# Fitting an antibody to a DUF1508 protein

An arginine on a helix, long and positively charged, is a landmark of the site explored here. The target is a DUF1508 domain-containing protein from Alphaproteobacteria, and the binder is an antibody Fv.

Target: MDKLYYERRDYSVVVKNRAPPPKAWRWEIYRAGNANPIKQSPIYFDTTAAARRAGKDALKMLLNKLFA

Starting design: VH: QVQLVQSGAEVKKPGSSVKVSCKASGGSLNDFGIGWVRQAPGQGLEWVGSVILFLGLENYARKFQGRVTITADKSSNIAYMELTSLRFEDTAVYYCARIILLYILANIPDWDFELDVWGQGTTVTVSS VL: QSALTQPPSASGSPGQSVTISCTGTYNNIGGDAEVSWYQQHAGKVPKLMIFEDNKRPSGVPDRFSGSKSGNTASLTVSGLQAEDEADYYCSSEDSSNEPNVFGGGTKLTVL

The predicted pose of the binder on its target:
Amino acid sequence: MDKLYYERRDYSVVVKNRAPPPKAWRWEIYRAGNANPIKQSPIYFDTTAAARRAGKDALKMLLNKLFA
Amino acid sequence: QVQLVQSGAEVKKPGSSVKVSCKASGGSLNDFGIGWVRQAPGQGLEWVGSVILFLGLENYARKFQGRVTITADKSSNIAYMELTSLRFEDTAVYYCARIILLYILANIPDWDFELDVWGQGTTVTVSS
Amino acid sequence: QSALTQPPSASGSPGQSVTISCTGTYNNIGGDAEVSWYQQHAGKVPKLMIFEDNKRPSGVPDRFSGSKSGNTASLTVSGLQAEDEADYYCSSEDSSNEPNVFGGGTKLTVL
């Protein structure tokens, strides 16, 4: 696996329950080895699926900015 | 390169416990997850569970819940899998492997990951 | 029962192509889940061959290719060689059952 592959794998999206229903979920982006998120969604989501989709898009944007 | 070296073979009696170790080198266990996969003689691969230390997350296959504990020690760079109340059908080779993650649902076992580096395996034989 | 179904065996002659299927459900392959493939030679540890449905790690020959359509993932081995004789396992997350599931495995025999 090349160096760019490993650099992109340093970042993960995690969906967390951070508020009561109905908008209970947010995405957070973590860097490997750091227990605190480096980025988080500005809004909360009704479902884990909606948060995951938005988080995946946010991670793609972050990686493009860092490694493009 | 990250390498994973496991503890040696174990022979155990039914009802006892086993604790298998997995030492990482070439990288820190705080930077990646460790998954555990077993393979009974002549059988396929079976997920046991995992730990991701820097996120404080762990998961276990339903079949092993209540009997397995997976931990990691950042200072020694060693991960552990302990399986209790051993049965004859727990006889298997137990592998640790590095988890590379991109997408996780926290507190839910819904993780997109691959296992790219594998330990050599630890044979556990449960025999009376 | 594994949530991912593979044929128990497959075979081909040197130089031919063989495709191994892995069929799941909308909770795994048919949904958002990405598929990985592992090769295991007899008496050896498994080796990652395909990740993210169709990508190869460095050092894996390009005659190994992956694809996915609907609930089914496929591993194709072209230009079959004797050293390709091994067990092959697919894996995916499963949102209804397990954080990761393996297919039952396919024994590939090179004739």

Structures and binding changes alike come from computer prediction, with nothing measured at the bench. Antibody residues are marked HC (heavy chain) or LC (light chain) and numbered sequentially along each chain; unmarked residues are the target's. Each trial modifies the best design so far, the incumbent.

Trial 1. HC F54->Y in CDR-H2 comes with HC E114->G in CDR-H3. The starting design cannot be placed reliably on the target, so the old contacts are unknown. Computed binding goes down. The variant's placement is also uncertain, leaving no structural explanation.

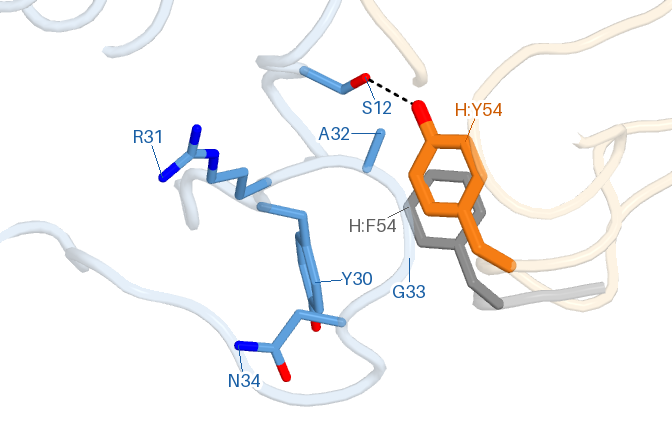
HC F54->Y near target Y30, A32 and G33, with the old side chain gray, the new one orange and target residues blue. Throughout, dashed lines are the polar contacts of just the one model drawn; a bond that most other predictions lack is treated as absent in the text.

Trial 2. LC P57->G replaces a CDR-L2 proline whose partners are unknown. Predicted affinity is about the same. Trading a rigid residue for a flexible one leaves the complex unresolved.

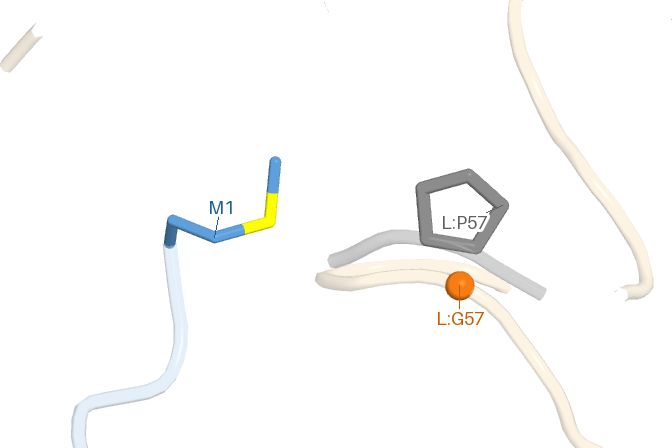
LC P57->G beside target M1.

Trial 3. HC L102->W and HC D110->Y put aromatic rings at two CDR-H3 positions with no established contacts. The modelled interface deteriorates, and there is still no dependable geometry to say why.

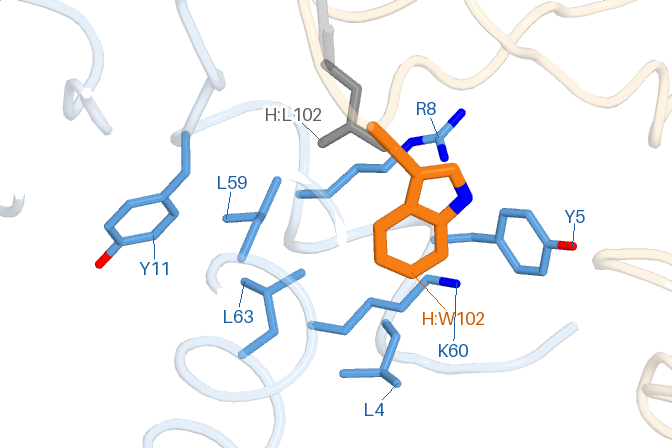
HC L102->W among target Y5, R8, Y11 and L59.

Trial 4. HC L55->F enlarges a CDR-H2 side chain, while HC Y103->F removes a CDR-H3 hydroxyl. Neither old residue has known partners. Predicted affinity is lower, and the binding mode remains unclear.

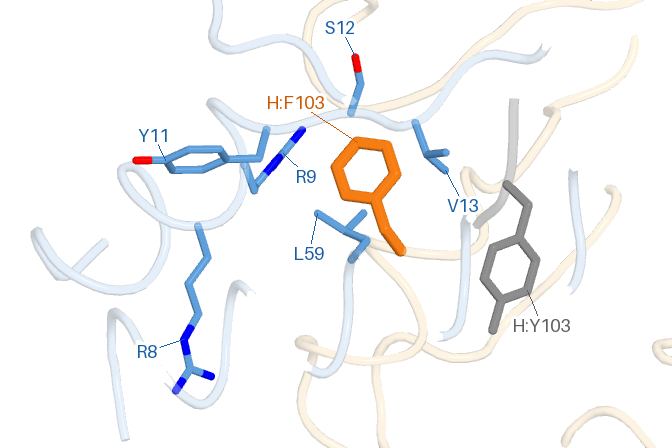
HC Y103->F near target R9, Y11 and V13, with the old binder overlaid on the new pose.

Trial 5. LC P57->L changes the CDR-L2 proline, its contacts still undefined, to leucine. Computed binding goes up, making this the incumbent. A credible pose emerges, with LC L57 against D2 and Y5 near the target's N-terminus. Since glycine made little difference, the gain probably comes from leucine's nonpolar bulk more than from losing proline.

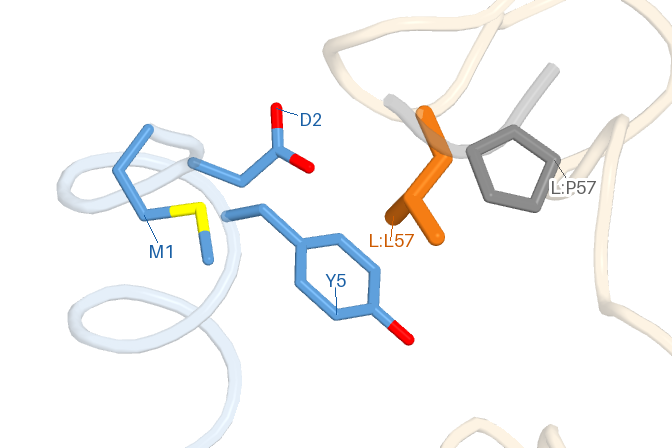
LC P57->L with target M1, D2 and Y5.

Trial 6. HC L105->V and HC N107->E alter CDR-H3 residues that rest on V15 and W25, respectively. The modelled interface improves, and both are kept. HC V105 touches V15 and T48, while HC E107 lies against K16 and N17 and hydrogen-bonds to the N17 backbone. Elsewhere, LC E34 gains a salt bridge to K56, and HC L102 and HC Y103 leave L59. The loop may fit the target's strand better, though neither replacement can be credited alone.

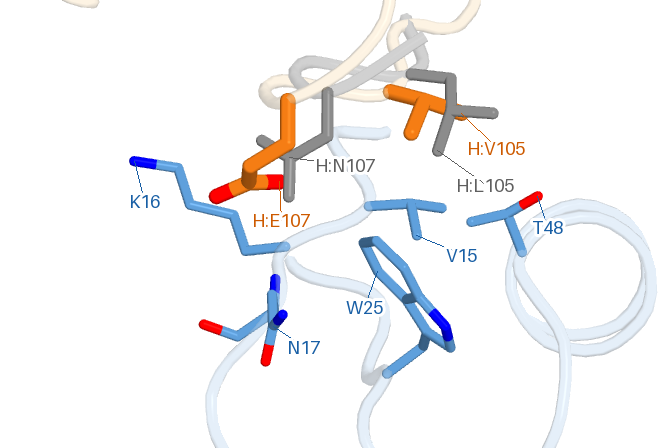
HC L105->V and HC N107->E with target V15, K16, N17, W25 and T48.

Trial 7. HC F54->I replaces a ring lying on A32 and G33. With it, HC A106->F enlarges a residue that touches K16 and shares a backbone hydrogen bond with V15. Predicted affinity is far lower, and the pose is no longer trustworthy. Losing the ring, crowding the paired backbones, or both could be responsible.

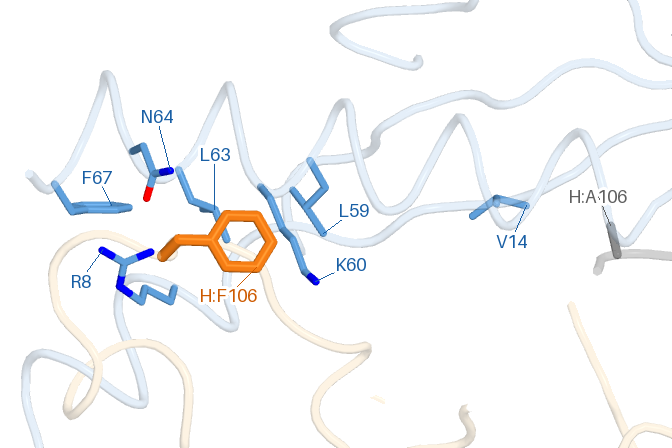
HC A106->F overlaid on the earlier design's pose, with target V14, L59, L63 and F67.

Trial 8. LC A33->Y changes a CDR-L1 alanine that has no lasting contact with the target. Computed binding holds roughly level, so the incumbent stays. The tyrosine leans on R52, and the LC D32 backbone hydrogen-bonds to that arginine, showing that extra contacts need not bring a net gain.

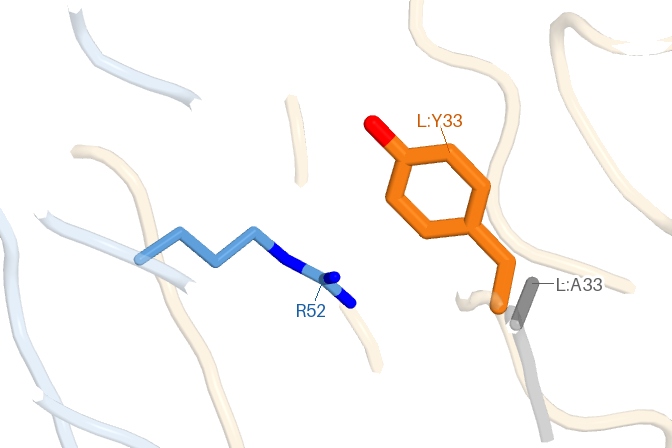
LC A33->Y beside target R52.

Trial 9. HC F54->Y adds a hydroxyl to the ring over A32 and G33. HC I104->V trims a residue that touches V14 and pairs its backbone with V13 and V15. Predicted affinity is higher, and both carry forward. Their contacts persist, HC I100 and HC D116 reach Y6, and the links from HC N30 to G33 and LC E34 to K56 disappear. A subtle repositioning may explain the gain, but its source is not isolated.

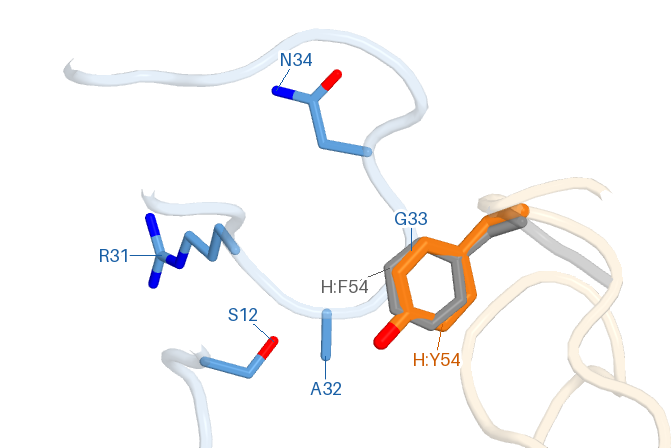
HC F54->Y near target R31, A32, G33 and N34.

Trial 10. HC N30->T changes a CDR-H1 residue that grazes G33, and HC Y54->N removes the ring covering A32 and G33. The modelled interface deteriorates. Neither new residue keeps hold of the target, HC L55 loses V14, and HC I100 loses Y6. The missing ring is a plausible cause, as it may steady neighbouring contacts.

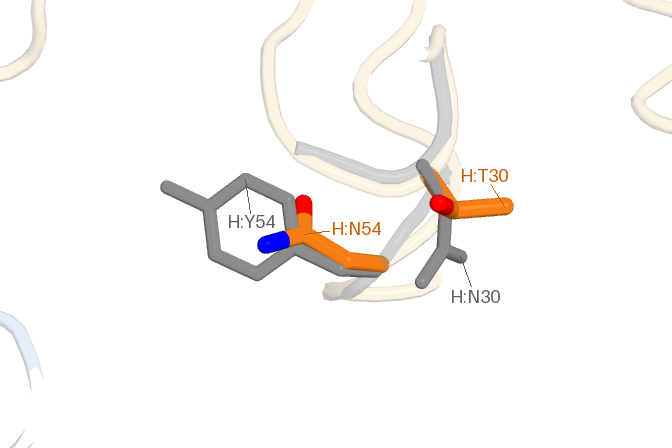
HC N30->T and HC Y54->N, with the old binder overlaid on the new pose and no target residue near enough to draw.

Trial 11. HC D112->E lengthens an acidic CDR-H3 side chain that has no consistent target partner. Computed binding goes up, and the variant becomes the incumbent. HC E112 forms a salt bridge with K56, HC L102 also meets K56, and LC E34 pairs with R9. The charge is unchanged, so the extra methylene probably supplies the reach that aspartate lacked.

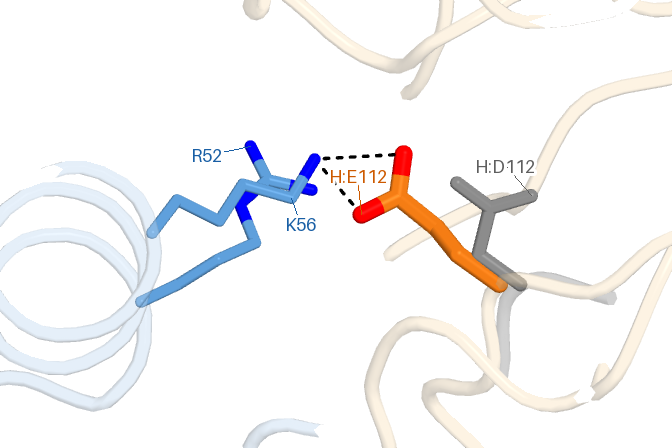
HC D112->E with target R52 and K56.

Trial 12. HC Y54->I and HC L101->V put beta-branched side chains where tyrosine covers A32 and G33 and leucine meets S12. Predicted affinity is much lower. HC I54 disengages, and HC V101 only brushes Y11 and S12. Despite new contacts elsewhere, HC D31 loses G33 and HC L55 loses V14 and Y30, suggesting that this flank of the interface loosens.

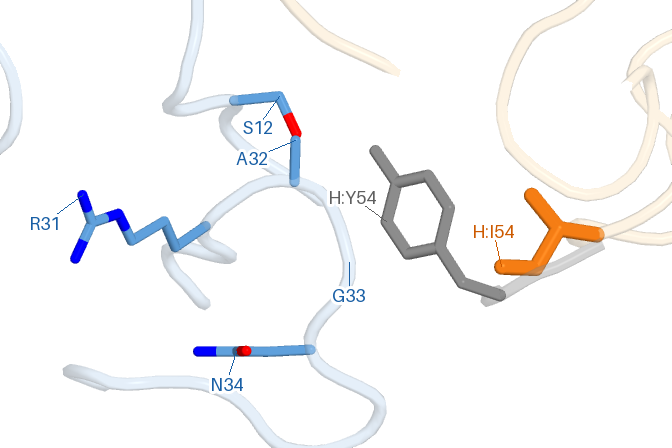
HC Y54->I near target S12, A32 and G33.

Trial 13. HC L101->R replaces the leucine on S12, and HC V105->S replaces the valine against V15 and T48. The modelled interface deteriorates sharply. HC R101 sits against the similarly charged R9, and HC S105 scarcely reaches the valine's partners. HC L102 loses R9 and K56, although HC D110 gains a salt bridge to R52. Repulsion and lost nonpolar packing could both contribute.

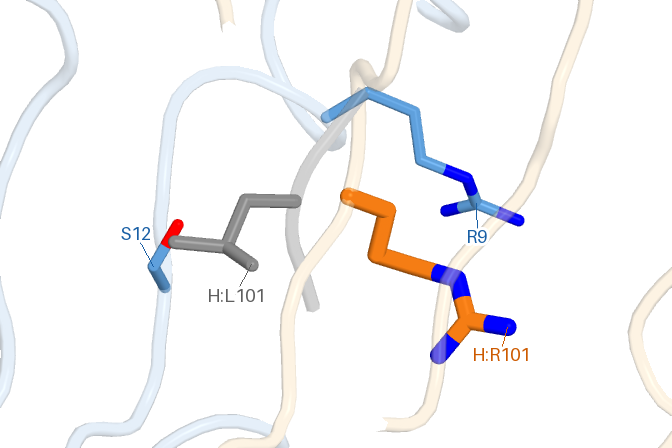
HC L101->R with target R9 and S12.

Trial 14. HC L101->F changes the same leucine on S12. LC S58->H changes a serine that touches D2 and hydrogen-bonds to it through the backbone. Computed binding goes down steeply. Those contacts survive and LC H58 adds M1, but HC L102 loses R9 and K56, and HC D31 loses G33. Either larger side chain might shift the fit.

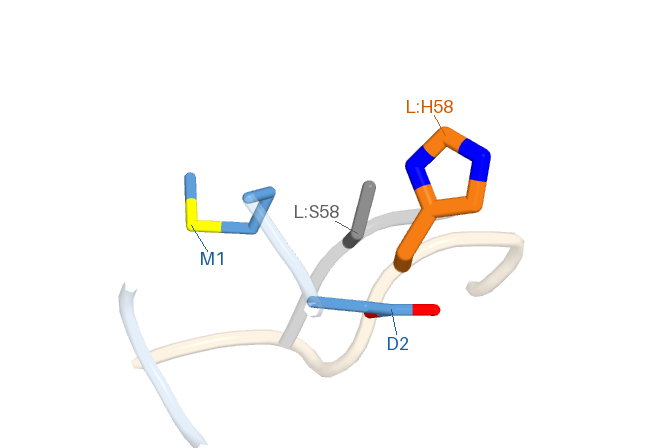
LC S58->H beside target M1 and D2.

Trial 15. HC D31->K reverses the charge of a CDR-H1 residue resting on G33, while LC A33->Y revisits an alanine that now skims R52. Predicted affinity is higher, and both join the incumbent. HC K31 only grazes A32 and G33, LC Y33 settles against R52, and LC L57 regains Y5, while LC E93 loses its salt bridge to R52. Tyrosine alone was neutral earlier, so the lysine or the changed background may matter; the contacts do not settle which.

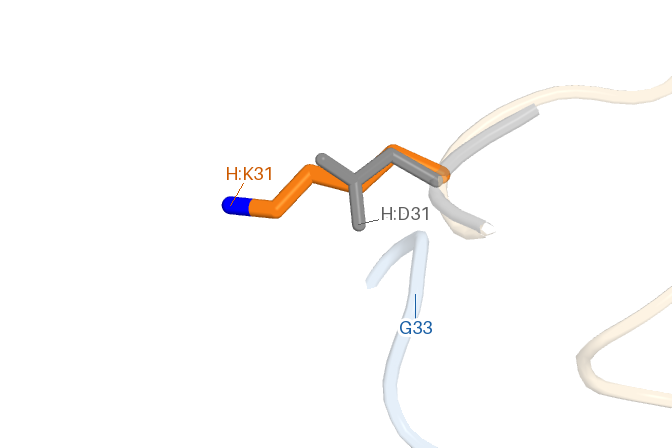
HC D31->K beside target G33.

Trial 16. HC Y54->G strips away the side chain over A32 and G33, and LC R56->P changes a CDR-L2 residue with no stable target contact. The modelled interface deteriorates badly. Neither new residue engages the target, and LC L57 loses D2. Ring loss is again a suspect, though proline may also distort CDR-L2.

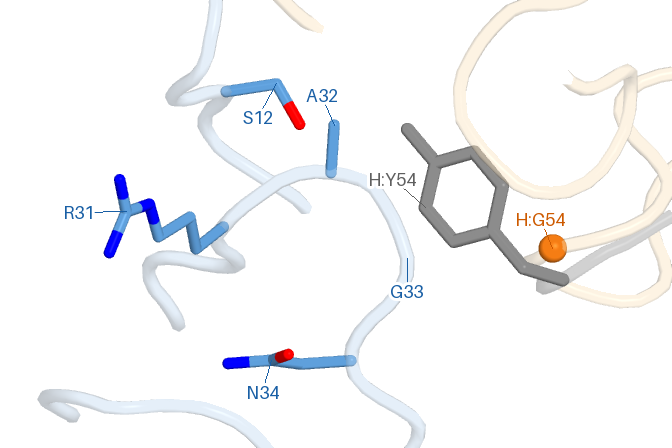
HC Y54->G near target R31, A32, G33 and N34.

The best design comes from trial 15, with predicted affinity far higher than at the start. It carries HC D31->K, HC F54->Y, HC I104->V, HC L105->V, HC N107->E, HC D112->E, LC A33->Y and LC P57->L.

Final design: VH: QVQLVQSGAEVKKPGSSVKVSCKASGGSLNKFGIGWVRQAPGQGLEWVGSVILYLGLENYARKFQGRVTITADKSSNIAYMELTSLRFEDTAVYYCARIILLYVVAEIPDWEFELDVWGQGTTVTVSS VL: QSALTQPPSASGSPGQSVTISCTGTYNNIGGDYEVSWYQQHAGKVPKLMIFEDNKRLSGVPDRFSGSKSGNTASLTVSGLQAEDEADYYCSSEDSSNEPNVFGGGTKLTVL

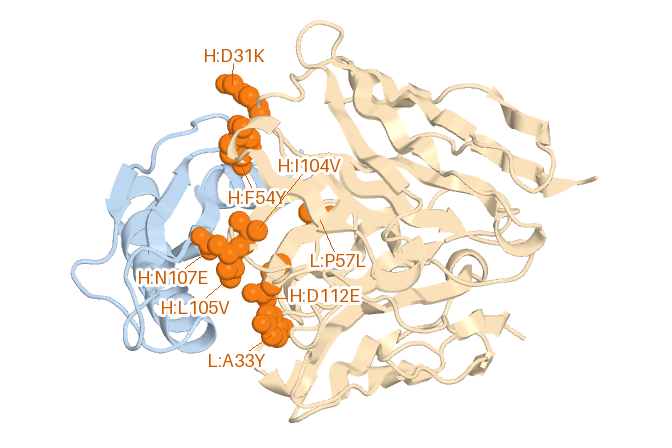
The final complex, with the target pale blue, the binder pale orange and side chains that differ from the start as orange spheres.

The predictions favor a CDR-H3 that runs along the target's strand, with HC L102, HC V104 and HC A106 making backbone hydrogen bonds to the V13 to V15 stretch. Compact nonpolar side chains suit HC positions 104 to 106, followed by HC E107 against K16 and N17. The basic helices call for acids with enough reach: HC E112 pairs with R52 and K56, LC E34 with R9 and K56, and HC E114 and LC E52 with R9. Around this core, the models favor an aromatic ring at HC 54 over A32 and G33, and leucine at LC 57 against D2 and Y5.

The warnings are less certain, because they come from paired replacements. The predictions argue against removing the ring at HC 54, making HC 105 small and polar, adding bulk at HC 106, or replacing HC L101, whether with valine, phenylalanine or a positive charge next to R9.